# Designing a minibinder against thioredoxin

The target is thioredoxin from Hyellaceae.

Target sequence: MFSNVNEETFLEEVLQSSQPVLVHFWAPWCGLCRMIDPMLEQLQKSLDKPIKLVSINADDNFKLANAYRLRSLPTLLFFKDGSIQKRLDNFQGRDGVFSTIQHLIQQNQRVSG

Starting binder sequence: NEEEKKKARELLEKLLEEEGEMVEKGVPKEEIKEFIERVKKIVSKLASKGLLSQEFVIFGYRVMGEVLEKIEKQ

All structures and outcomes here are a model's predictions, and none has been tested by experiment.

## The middle of binder helix 3

Round 1 makes the edits Y61H, R62E and E72F in the binder, and computed binding goes down sharply. In the starting design, Y61 lies against target W29, A58, D59 and F62 and hydrogen-bonds to W29 and D59. Binder R62 contacts target N66, while E72 only grazes target K63. The variant cannot be placed reliably on the target, and no single edit can be blamed. The starting sequence remains the working design.

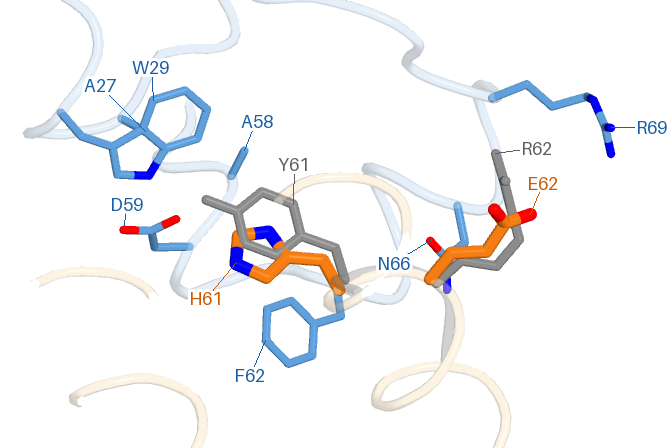
Y61H and R62E near target W29, D59, F62 and N66, with old side chains gray, new ones orange and target residues blue. Dashes in these pictures mark polar contacts in a single prediction; a bond that most other predictions lack is treated as absent in the text.

Round 2 tries I58W alone, which is expected to hurt badly. Binder I58 rests against the target loop at R71 and S72, and with tryptophan there, no dependable complex emerges. The large ring system probably cannot fit the space that isoleucine occupies.

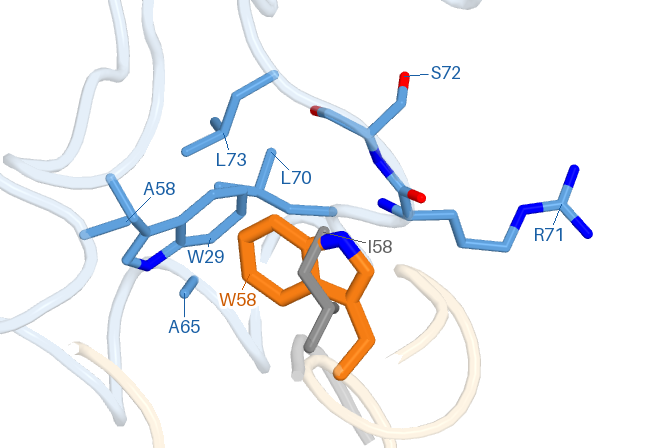
I58W among target W29, L70, R71, S72 and L73.

## Around the target's W29

Round 3 combines E21R and S48M, giving what is expected to be a stronger binder. Binder position 21, in helix 1, has no lasting target contact either way. In helix 2, S48 only brushes target W29, whereas M48 lies against both P28 and W29. Binder S44 also gains a hydrogen bond to target D59, while L68 loosens from target F62. A flexible, nonpolar methionine suits proline and tryptophan rings, making it the likelier cause, though it is not tested alone. Both edits enter the working design.

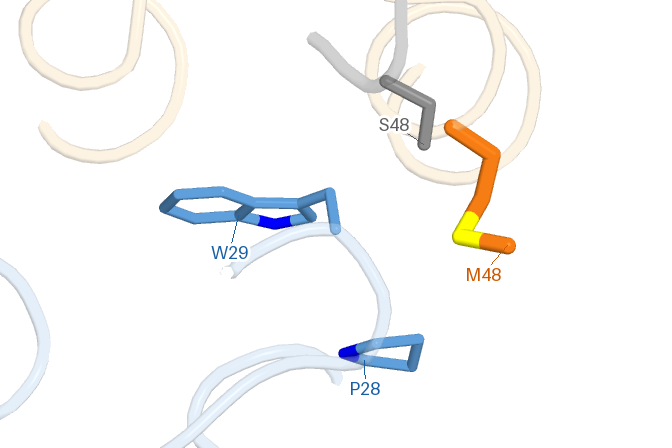
S48M beside target P28 and W29.

With Y61G, G65N and E69Q in round 4, computed binding falls steeply. Glycine removes the ring and hydroxyl that binder Y61 offers target W29 and D59. Asparagine adds a side chain close to target F62, K63 and N66, and glutamine removes a negative charge beside K63. No trustworthy placement results, and the effects cannot be separated.

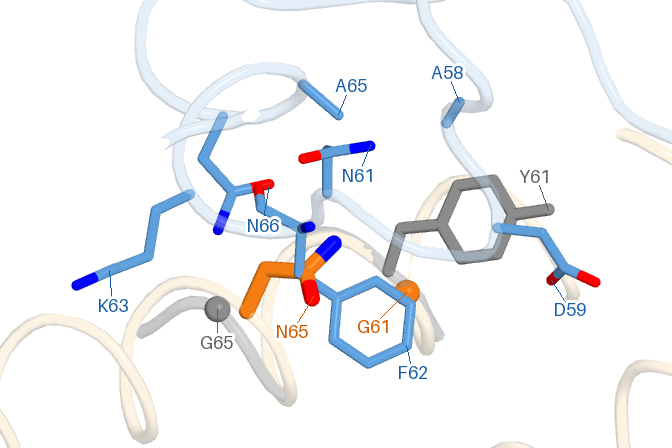
Y61G and G65N, laid onto the earlier design's pose, near target D59, F62, K63 and N66.

Round 5 pairs M48R with E69D, and the pair is expected to hurt. Binder R48 keeps contact with target W29 but gives up P28, and the shorter D69 scarcely reaches target K63. The hydrogen bond from binder S44 to target D59 also disappears. A charged side chain may cover the nonpolar patch less well than methionine, although either edit could be responsible.

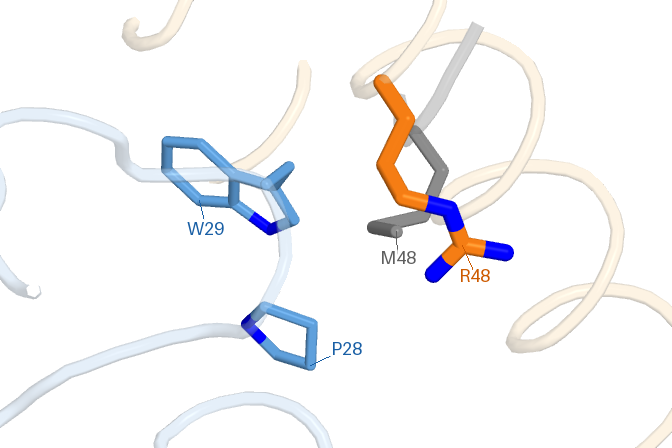
M48R beside target P28 and W29.

Round 6 introduces Q54N and L68M, and computed binding goes down. Like the glutamine before it, binder N54 touches target W29 and S72 and hydrogen-bonds to the backbone of L73. Binder M68 loses leucine's faint contact with target F62, while I58 gains one with target L73. These small shifts do not explain the decline.

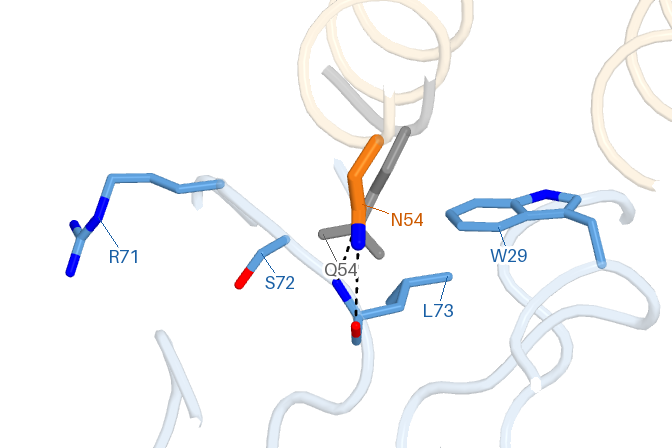
Q54N near target W29, S72 and L73.

## The target's stretch from D59 to L70

Round 7 brings N1P, K40R and V57T, which together are expected to help. Binder K40 forms a salt bridge with target D60, and R40 bridges to both D59 and D60 while staying against F62. Binder T57 keeps valine's contact with target W29, and position 1 has no steady contact. Arginine's broad charged group suits neighbouring acids, but its share of the gain is unknown. All three edits carry forward, even though binder E37 now sits near the like-charged target D60.

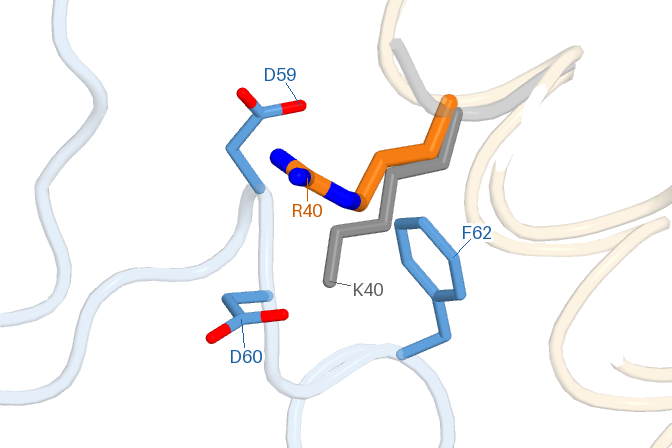
K40R near target D59, D60 and F62.

Round 8 makes the single edit E69T, and computed binding goes up by a large margin. Binder E69 leans on target K63, which T69 hardly touches. The new contacts appear elsewhere: binder I36 and L68 settle against target F62, and R62 against target R69. Meanwhile, binder R40 loses its salt bridge to target D59, and R62 its backbone hydrogen bond to target N66. Threonine may let the helices seat better, though shorter length may not be enough, since aspartate was part of a losing pair. T69 joins the working design.

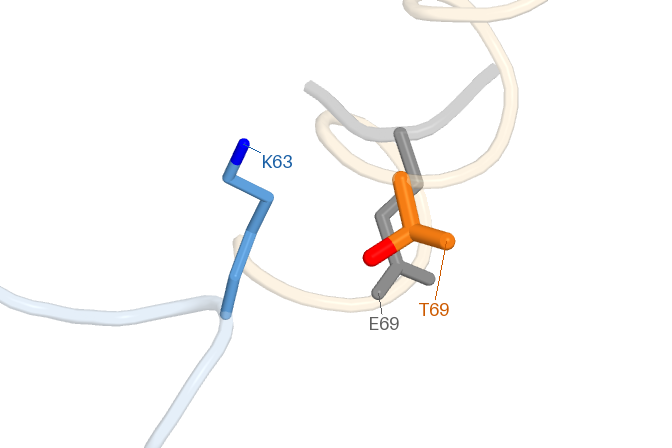
E69T beside target K63.

The R62K variant of round 9 is expected to be a weaker binder. Binder R62 lies along target N66, R69 and L70 and hydrogen-bonds to the L70 backbone, despite the nearby positive charge of R69. Lysine retains only a glancing contact with N66. Since the charge is unchanged, arginine's reach and its flat, hydrogen-bonding tip probably make the difference.

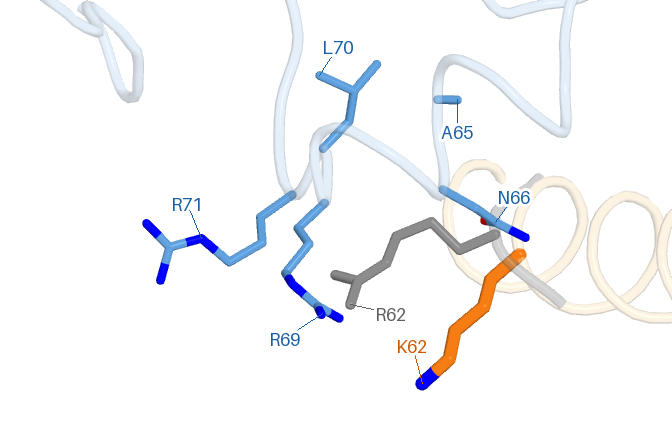
R62K near target N66, R69 and L70.

Round 10 tests S44F, and computed binding drops a long way. Binder S44 hydrogen-bonds to target D59, while F44 finds no stable partner. The bond from binder R62 to the backbone of target L70 is lost too. A bulky nonpolar ring cannot replace a hydroxyl beside an acid, and it may also disturb how the binder sits.

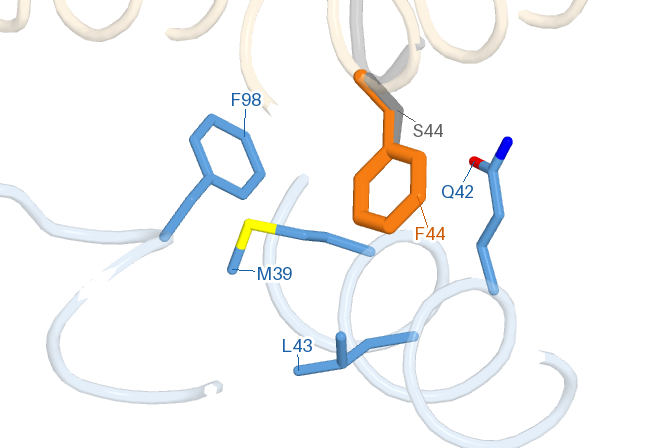
S44F, with the old binder laid onto the new pose, shown with target M39, Q42, L43 and F98.

In round 11, Y61F and E66A are expected to hurt. Binder F61 keeps the ring contacts with target W29, A58, D59 and F62, but the hydrogen bonds to W29 and D59 are gone. Binder position 66 merely skims target N66 before and after. The missing hydroxyl is therefore the more plausible cause, although the edits come together.

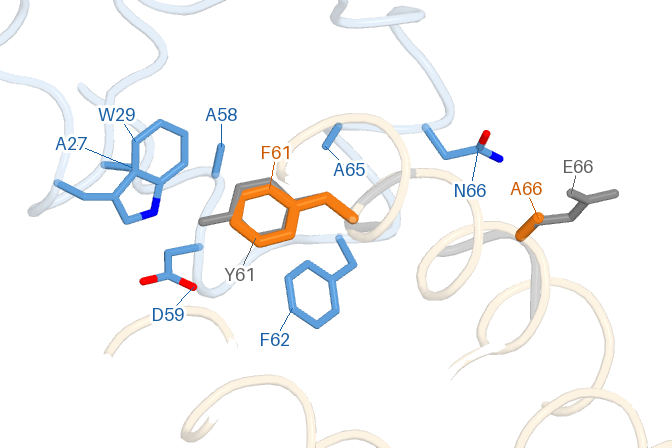
Y61F and E66A among target W29, D59, F62 and N66.

## The contact face of binder helices 2 and 3

Round 12 applies R40Q, A47L and T69Q, and the result is expected to be a much weaker binder. Glutamine cannot keep the salt bridge from binder R40 to target D60. Leucine adds bulk where binder A47 meets target W29, and T69Q removes the threonine that helped in round 8. Any of these could matter, but the complex is too uncertain to show which.

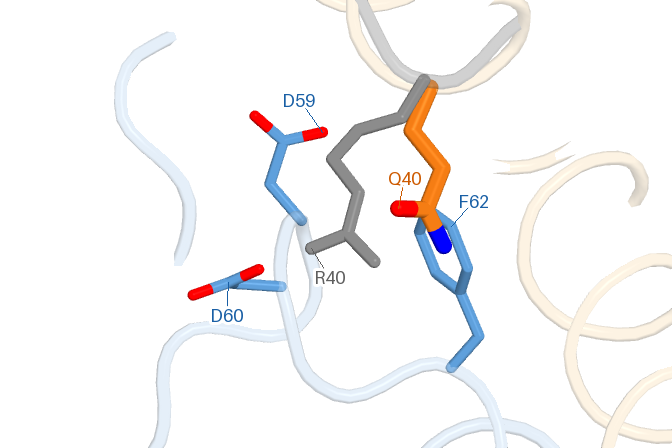
R40Q, laid onto the earlier design's pose, near target D59, D60 and F62.

Round 13 makes T57E and E72D, and computed binding goes down. Binder E57 stays against target W29 and adds a hydrogen bond to it, while D72 preserves the salt bridge that E72 now makes with target K63. The contacts offer no clear explanation. One possibility is that partly burying a charge beside tryptophan costs more than the new bond returns.

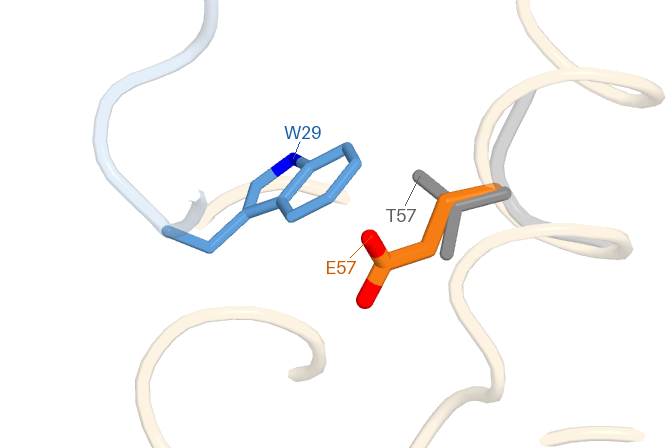
T57E beside target W29.

The edits of round 14, R40K, I58F and E66Y, are expected to hurt greatly. Binder K40 keeps the salt bridge to target D60, and Y66 remains marginal at target N66. Binder F58 holds isoleucine's contacts and adds target L73, but I36, R62 and L68 lose their packing against target F62, R69 and K63, respectively. Together with round 2, this suggests that an aromatic ring at binder position 58 pushes other parts of the interface apart.

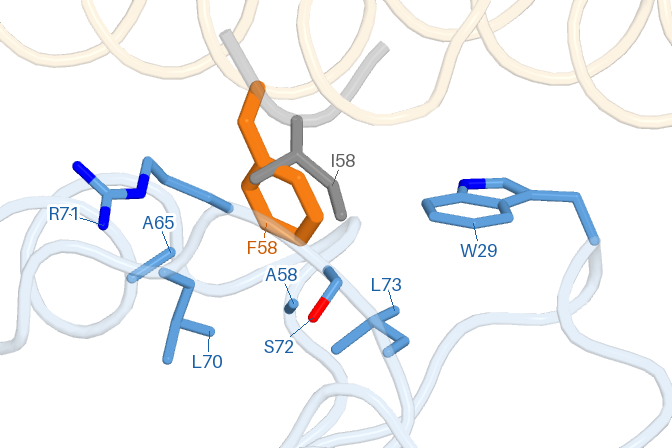
I58F among target W29, L70, R71, S72 and L73.

Round 15 combines R40A with E66Y, and computed binding is essentially unchanged. Binder A40 still touches target F62 but has no salt bridge to D60, and Y66 just grazes target N66. Unless the edits offset each other, that bridge is dispensable and the tyrosine harmless, which points further toward I58F as the problem in round 14. The working design keeps R40 and E66.

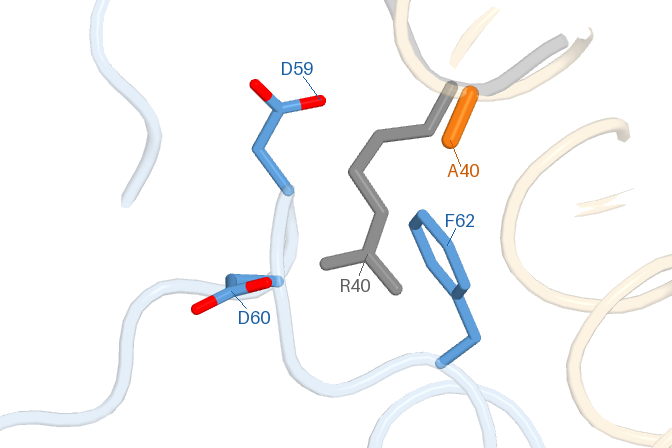
R40A near target D59, D60 and F62.

## Around the target's F62 and K63

Round 16 introduces E55Q, G65Y and E66N, producing what is expected to be a far weaker binder. Binder position 55 stays at the fringe of target R71, and position 66 loses its faint target contact. Binder Y65 presses against target F62, K63 and N66, which glycine hardly reaches, yet I36 parts from target F62 and R62 from target R69. The tyrosine may act as a wedge, though this round does not isolate it.

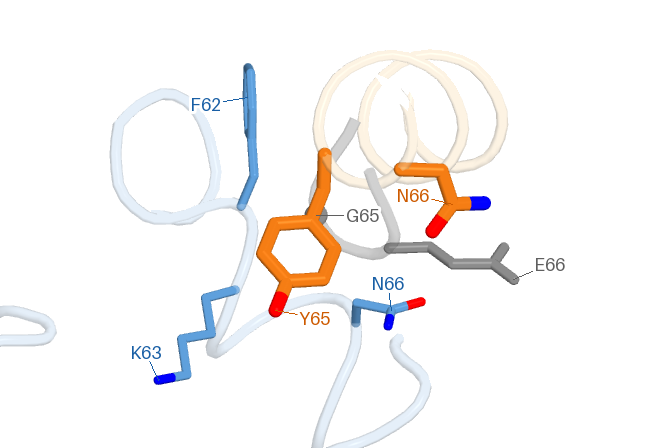
G65Y and E66N near target F62, K63 and N66.

With M48D, M64I and L68Q in round 17, computed binding declines. Binder D48 largely gives up methionine's contact with target P28 and W29, as might be expected of a short acid facing nonpolar rings. Binder I64 and Q68 keep their predecessors' partners, but I36 loses target F62. The cost could arise at either patch.

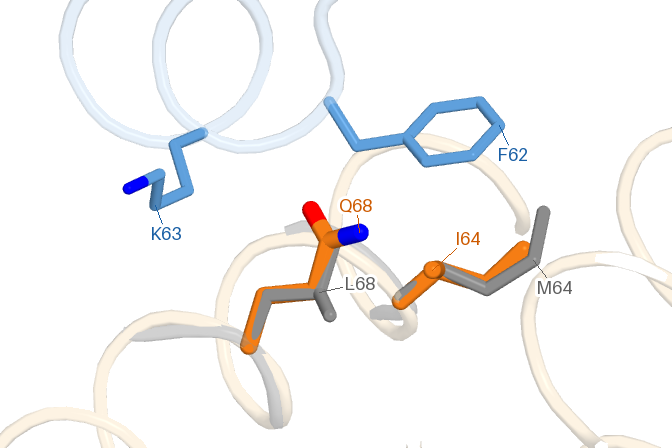
L68Q and M64I beside target F62 and K63.

Round 18 pairs R40W with E72D, a combination expected to hurt severely. Binder W40 trades the salt bridge with target D60 for a hydrogen bond and packing at D59, and R62 loses its bond to the backbone of target L70. Binder D72 still pairs with target K63. Because alanine appears tolerated at position 40, tryptophan's bulk is a likelier cause than the lost charge, though E72D may contribute.

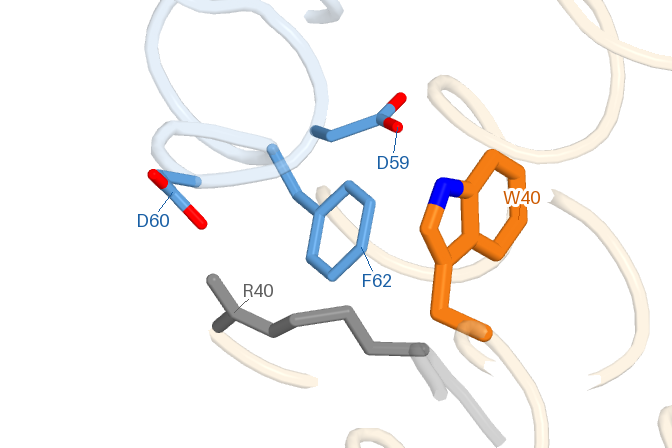
R40W near target D59, D60 and F62.

Round 19 tries G65L alone, and computed binding goes down sharply. Leucine makes fuller contact than glycine with target F62, K63 and N66, and binder R40 regains its salt bridge to target D59. However, binder I36 comes away from target F62, and R62 from target N66. As with tyrosine, added bulk at position 65 seems to hold helix 3 off the target.

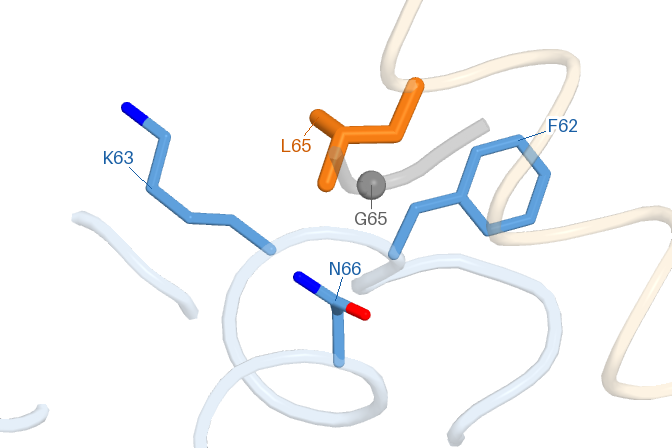
G65L beside target F62, K63 and N66.

## The interface as a whole

The best design is the working design from round 8, carrying N1P, E21R, K40R, S48M, V57T and E69T. It is expected to be a much stronger binder than the start, and its interface is predicted with confidence.

Final binder sequence: PEEEKKKARELLEKLLEEEGRMVEKGVPKEEIKEFIERVRKIVSKLAMKGLLSQEFTIFGYRVMGEVLTKIEKQ

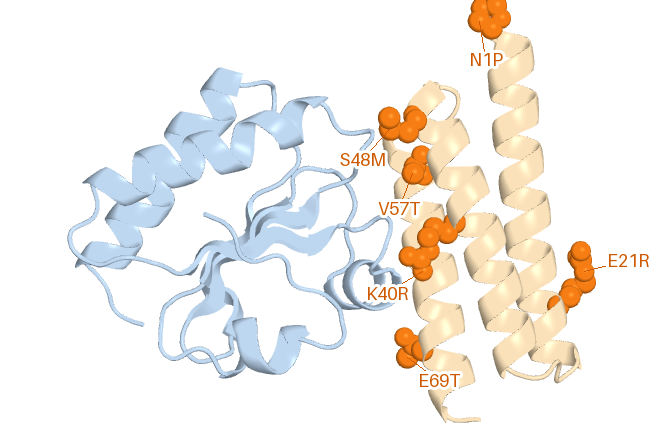
The final complex, with the target pale blue, the binder pale orange and side chains that differ from the start as orange spheres.

The predictions favor a binder whose helices 2 and 3 cover the target's aromatic W29 and F62, with binder Y61 touching both and hydrogen-bonding to W29 and D59. On the W29 side, the favored binder has a nonpolar methionine at 48, isoleucine at 58, a small A47 and uncharged Q54 and T57, although edits at the last three are only seen in combinations. Against target F62, it presents the aliphatic I36, M64 and L68.

Among the binder's polar positions, the predictions prefer serine at 44 for target D59, arginine over lysine at 62 for the backbone of target L70, and threonine over glutamate at 69. Binder R40 and E72 form salt bridges with target D60 and K63, though the first appears optional.

The main thing to avoid is extra bulk where the fit is already close: aromatic rings at binder positions 44 and 58, probably tryptophan at 40, and larger residues in place of G65. Charged side chains at 48 and 57 also appear only in variants predicted to be weaker. On this target, a new local contact is worth little in the predictions if the rest of the binder no longer sits closely.